# A nanobody against a protein adenylyltransferase, one side chain at a time

How do you cover an oily patch of protein when polar groups lie all around it? Hydrophobic side chains benefit from burial, but a charge or a backbone group that loses its water needs a new partner. That is the problem at our site on a protein adenylyltransferase from Methanomicrobiales, where a helix carrying both nonpolar and charged residues sits beside a loop and a strand.

Here is the target: MPGLIARPRRKSPVIKKLEAAAPAIRSTFGVTRIGIFGSFARGEETKKSDVDVVVDFAEGHATLKNFVALAERLEALFMRNVDLITVEGIDKYIRPRIEAEVIWIEG

And here is the starting nanobody: EVQLVESGGRLVRTGGSLRLSCAASGSTSSIDQVGWFRQAPGKEREVVALIYLASGSTWHADFVKGRFTISRDNAKNTVYLQMNSLKPEDTAVYYCAALSFRESKVYWGQGTQVTVSS

Numbering runs sequentially along each chain and follows no antibody scheme. Every structure here is a model, and every effect on binding is an estimate that no experiment has tested. We compare each candidate with the parent sequence, meaning the best design so far.

## CDR1 and the start of the target helix

Our first candidate is G35Y, in CDR1, and it gives a large predicted loss. The binder's glycine only grazes L64 on the target helix, and with tyrosine the complex cannot be modeled reliably. The likely reading is that this small gap has no room for an aromatic ring. We keep the glycine.

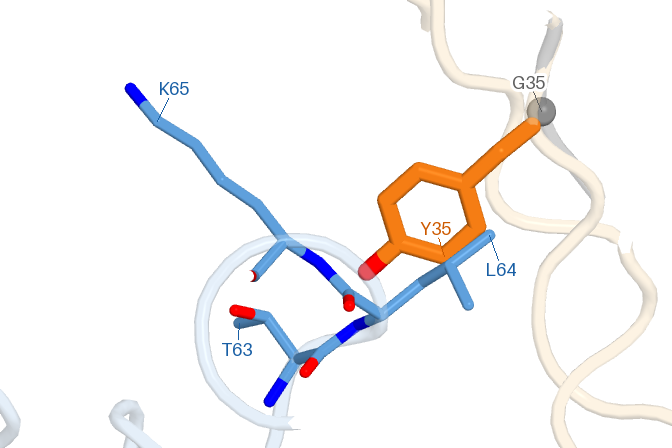
G35Y is overlaid on the parent's pose, with the old residue in gray, the new side chain in orange and target T63, L64 and K65 in blue. Only one of the repeated predictions is pictured each time, with dashes for its possible hydrogen bonds; a bond that most other predictions lack is treated as absent in the text.

Nearby in CDR1, Q33E brings a predicted loss. The glutamine hydrogen bonds to the backbone of target A62 and L64 while resting against T63 and L64. Glutamate has nearly the same shape, yet its binding arrangement is uncertain. It cannot donate a hydrogen bond, and burying its charge beside the backbone is probably costly.

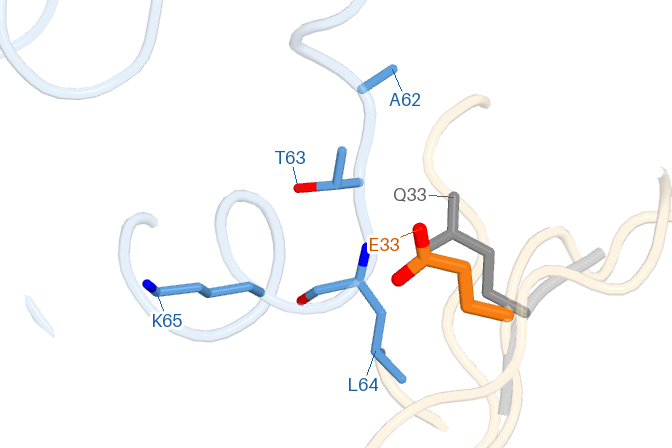
Q33E is superimposed on the parent's pose beside target A62, T63, L64 and K65.

## CDR3 and the target strand

Move over to CDR3, where S104L comes out as a predicted loss. The serine lies against target I85, T86 and G89, hydrogen bonding to both the backbone and the side chain of T86. Leucine adds bulk and removes the hydroxyl. Either could matter, and the model is too uncertain to show new contacts.

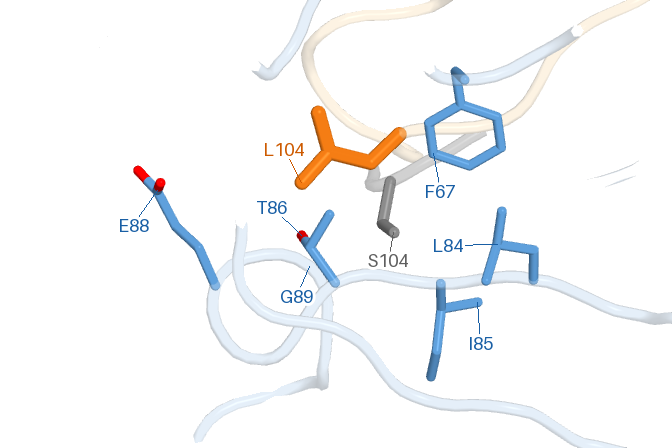
S104L appears with target F67, I85, T86 and G89.

What about S104V? That is a predicted loss too, again without a dependable placement on the target. Valine is smaller than leucine but equally unable to replace the serine's side-chain hydrogen bonds to target T86, which suggests that the hydroxyl itself matters. Serine stays.

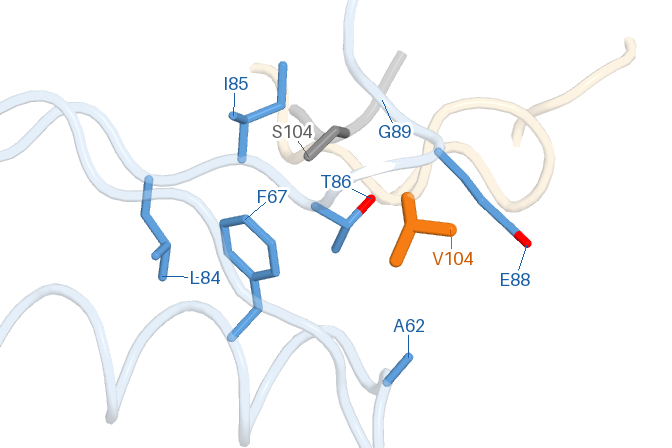
S104V is shown beside target strand residues L84, I85 and T86.

## The binder surface around target L64

With L50R, in CDR2, we get a large predicted loss. The binder's leucine meets target L64 in a simple hydrophobic contact, whereas the arginine candidate has no convincing fit. Presumably a long, charged side chain suits this oily spot poorly, and the positive charge of neighboring target K65 may add repulsion.

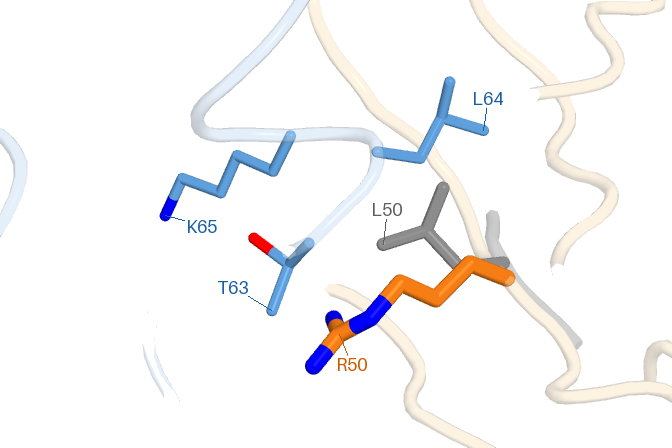
L50R is drawn with target T63, L64 and K65.

Back in CDR1, we try Q33T, and the predicted loss is large. The model no longer places the binder with confidence. Threonine is polar and neutral, but probably too short to reach the backbone of target A62 and L64 as glutamine does. Taken with the glutamate result, this suggests that the position needs both reach and an amide.

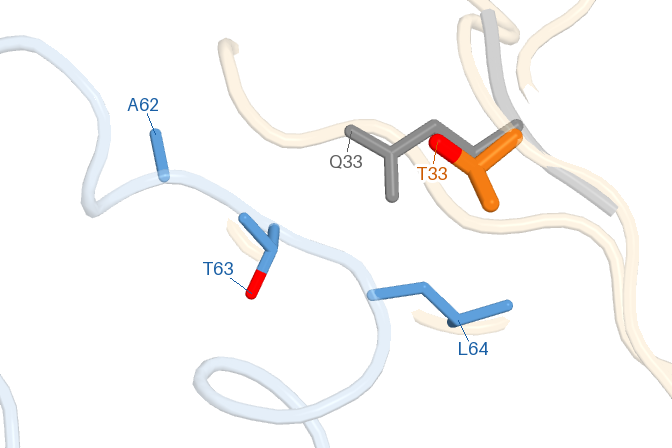
Q33T is laid onto the parent's pose near target A62, T63 and L64.

The CDR3 mutation V106F produces a large predicted loss. Valine nestles against L64, F67 and V68, the nonpolar face of the target helix. Phenylalanine is hydrophobic as well, but yields no trustworthy complex, so I infer that the ring overfills the space. Our parent sequence is still the starting design.

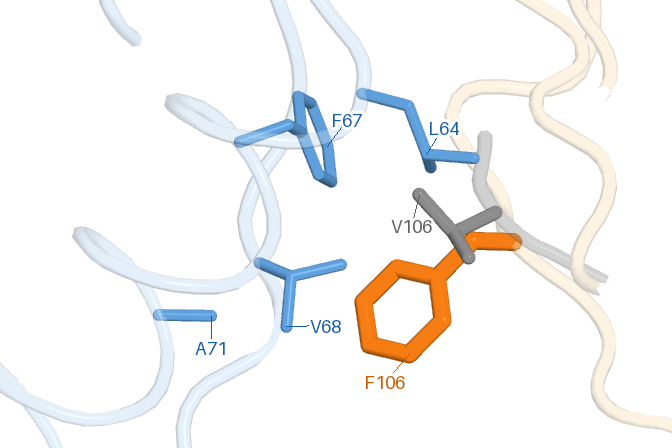
V106F is shown among target L64, F67, V68 and A71.

## CDR2 and CDR3 at the rim

R102E reverses a charge in CDR3 and leaves predicted binding essentially unchanged. Arginine only brushes target E88 and G89, and glutamate does the same. You might expect an acid near target E88 to be penalized, but neither side chain seems engaged enough for its charge to count. The parent sequence stands.

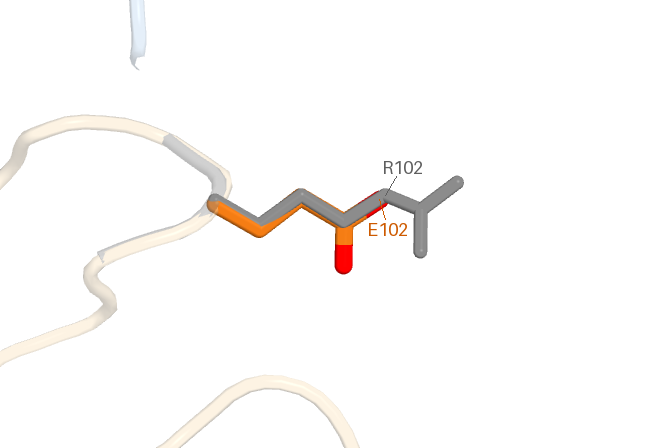
R102E is shown with no target residue close enough to be drawn.

One position earlier, F101Y gives a predicted gain. Phenylalanine touches A62 in the target loop. Tyrosine keeps that contact, extends to target T86 and E88, and hydrogen bonds to E88. The added hydroxyl plausibly helps by giving the ring a link to the polar rim. This candidate becomes the parent sequence.

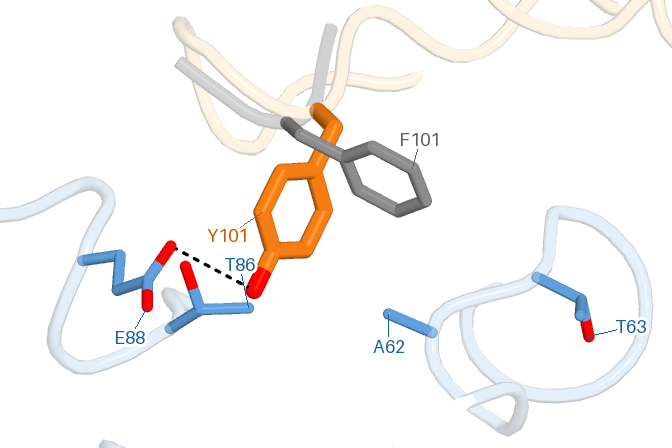
F101Y appears with target A62, T63, T86 and E88.

Now take Y52F+R102H, in CDR2 and CDR3 respectively, for a predicted gain. The binder's Y52 hardly reaches target T63, while F52 settles against it. H102 replaces arginine's glancing contact with target G89 by lying against E88 and hydrogen bonding to it, and the binder's Y101 loses its own bond to that glutamate. Closer packing or the new hydrogen bond could be responsible, but we cannot divide the credit. Both mutations go forward.

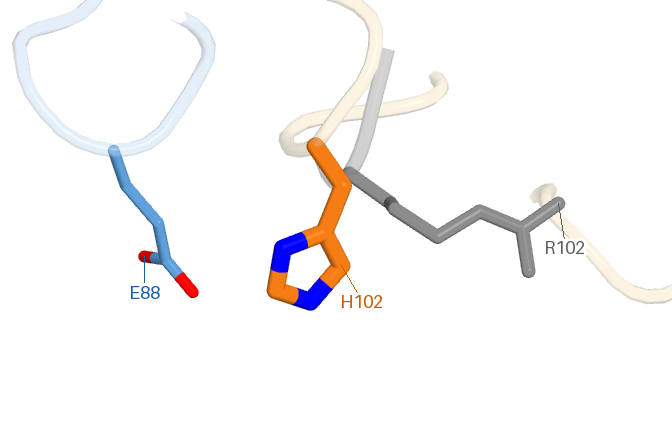
R102H, from Y52F+R102H, is shown beside target E88.

On this new parent sequence, F52H leads to a predicted loss. Histidine does not maintain the phenylalanine's contact with target T63, and a new contact between binder L50 and target K65 evidently fails to compensate. The larger, nonpolar ring may sit better against the threonine's methyl group. We retain phenylalanine.

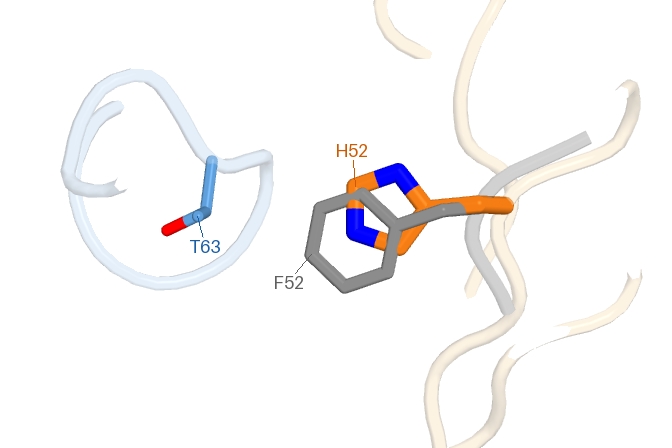
F52H is drawn next to target T63.

## Along CDR3

We return to the strand-facing serine with S104D and find a large predicted loss. In the parent, serine touches target I85 and hydrogen bonds to the backbone and side chain of T86. With aspartate, the binder's placement is unresolved. Since leucine and valine also lose, the position seems to need a small, neutral group that can donate a hydrogen bond.

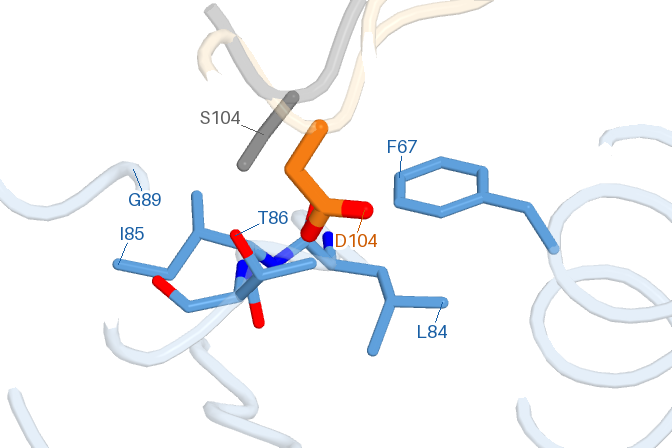
S104D is overlaid on the parent's pose with target F67, L84, I85, T86 and G89.

At the base of CDR3, A98I results in a large predicted loss. The alanine has no persistent contact with the target, and the isoleucine candidate gives no reliable complex, so contacts do not explain this one. Extra bulk might disturb the nanobody's own packing and shift the loop.

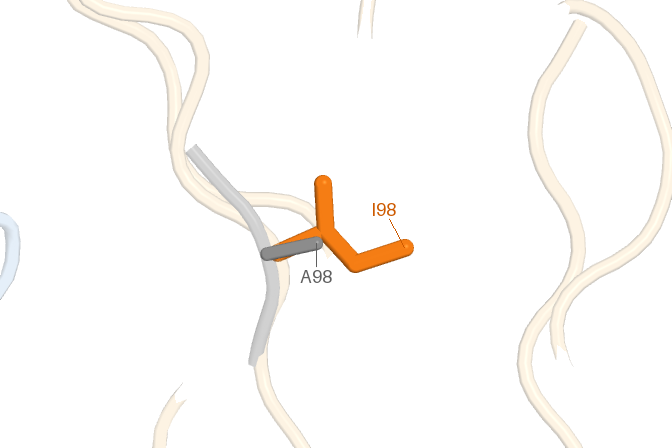
A98I is laid onto the parent's pose, with no target residue near enough to appear.

## Beside the target loop and K65

F52I+W59E changes two CDR2 residues, and the outcome is a predicted loss. Isoleucine gives up the ring's contact with target T63. Glutamate forms a salt bridge with target K65, where tryptophan had simply rested against it. Elsewhere, binder Q33 loses its hydrogen bond to the backbone of target A62, and binder Y101 parts from target T86 and E88. Neither mutation is isolated, but notice that a new salt bridge does not guarantee a better design.

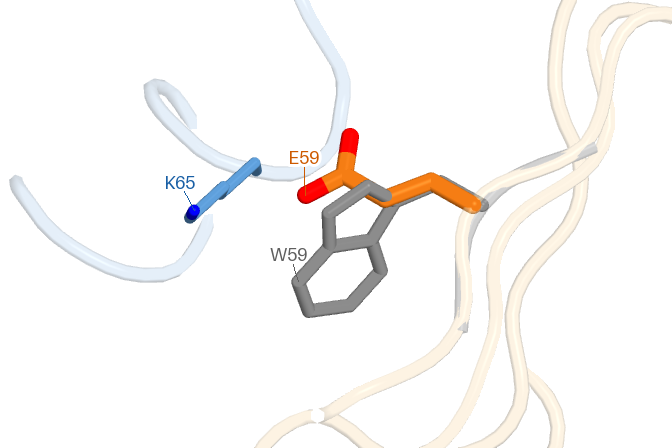
W59E is shown near target K65, with the old binder laid onto the new pose.

Pairing CDR1 with CDR3, V34Q+Y101F registers a predicted loss. Binder residue 34 only skims target L64, whether it is valine or glutamine. Phenylalanine at 101 keeps target A62 and T86 but loses E88. The cost could lie there or in an effect of glutamine on the nanobody's fold. Neither mutation is kept.

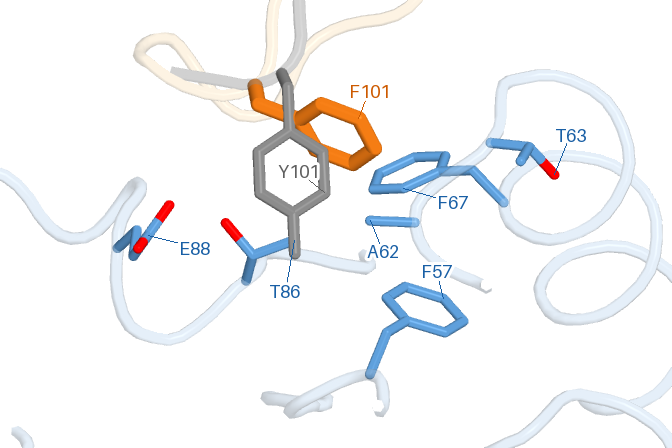
Y101F, from V34Q+Y101F, appears with target A62, T63, T86 and E88.

At the same CDR3 position, Y101L yields a predicted gain. Tyrosine touches target A62, T86 and E88, while leucine keeps only A62, so the contacts do not account for the improvement. Recall that tyrosine's hydrogen bond to target E88 is already gone in this parent. Perhaps, without that bond, a smaller hydrophobic residue fits more easily than a ring. Leucine joins the parent sequence.

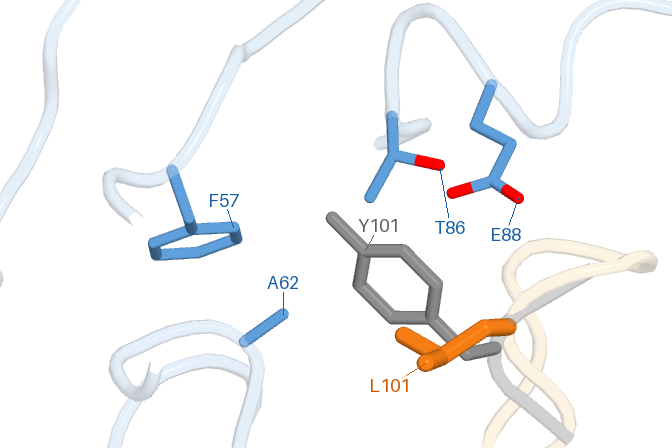
Y101L is drawn with target F57, A62, T86 and E88.

## CDR3 against the helix face

Within CDR3, L99Y+V106Y gives a large predicted loss. Both original side chains cover target L64 and F67, and the valine also reaches V68. With the tyrosines, no credible binding arrangement emerges. Crowding would agree with what we saw for V106F, although we cannot judge L99Y on its own. The parent sequence is retained.

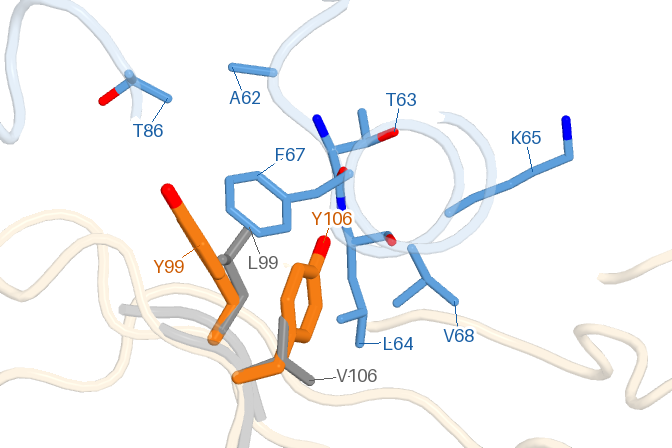
L99Y+V106Y is superimposed on the parent's pose near target L64, F67 and V68.

## The whole interface

The best design in the series carries Y52F+F101L+R102H relative to the start. It shows a large predicted gain over that design, and its interface is modeled with moderate confidence.

Here is its sequence: EVQLVESGGRLVRTGGSLRLSCAASGSTSSIDQVGWFRQAPGKEREVVALIFLASGSTWHADFVKGRFTISRDNAKNTVYLQMNSLKPEDTAVYYCAALSLHESKVYWGQGTQVTVSS

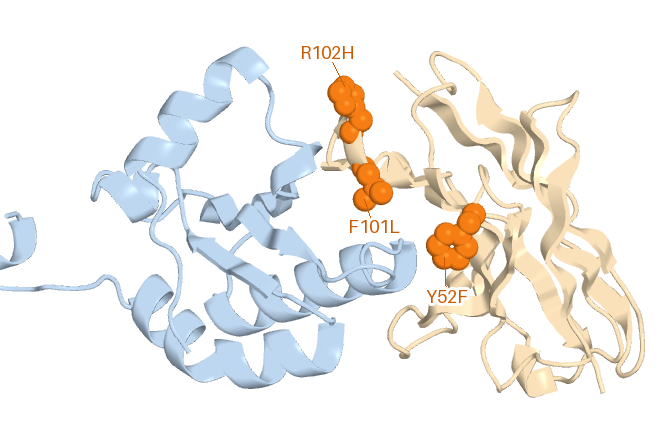
The final complex is shown with the target in pale blue, the binder in pale orange and the side chains that differ from the start as orange spheres.

So what does this target want? The predictions favor a closely fitted hydrophobic surface over target L64, F67 and V68. The binder supplies it with L50, A97, L99 and V106, together with framework F37 and W108, while G35 appears to leave necessary room. Around that patch, binder V47 and W59 lie against target K65, and binder R45 forms a salt bridge with target E72, although no candidate tests the framework contacts.

They also favor neutral hydrogen-bonding partners of suitable length: glutamine at binder position 33 for the backbone of target A62 and L64, and serine at binder position 104 for target T86. At the rim, the preferred combination is binder F52 against target T63 and binder L101 against target A62. Binder H102 accompanies them, though its own contribution is unresolved and it is not among the final model's main contacts.

What the predictions discourage is added bulk at binder positions 35, 98 and 106, a positive charge at 50, and an acid at 33 or 104. They favor a binder that covers the helix without crowding it and keeps its amide and hydroxyl within reach of the target backbone.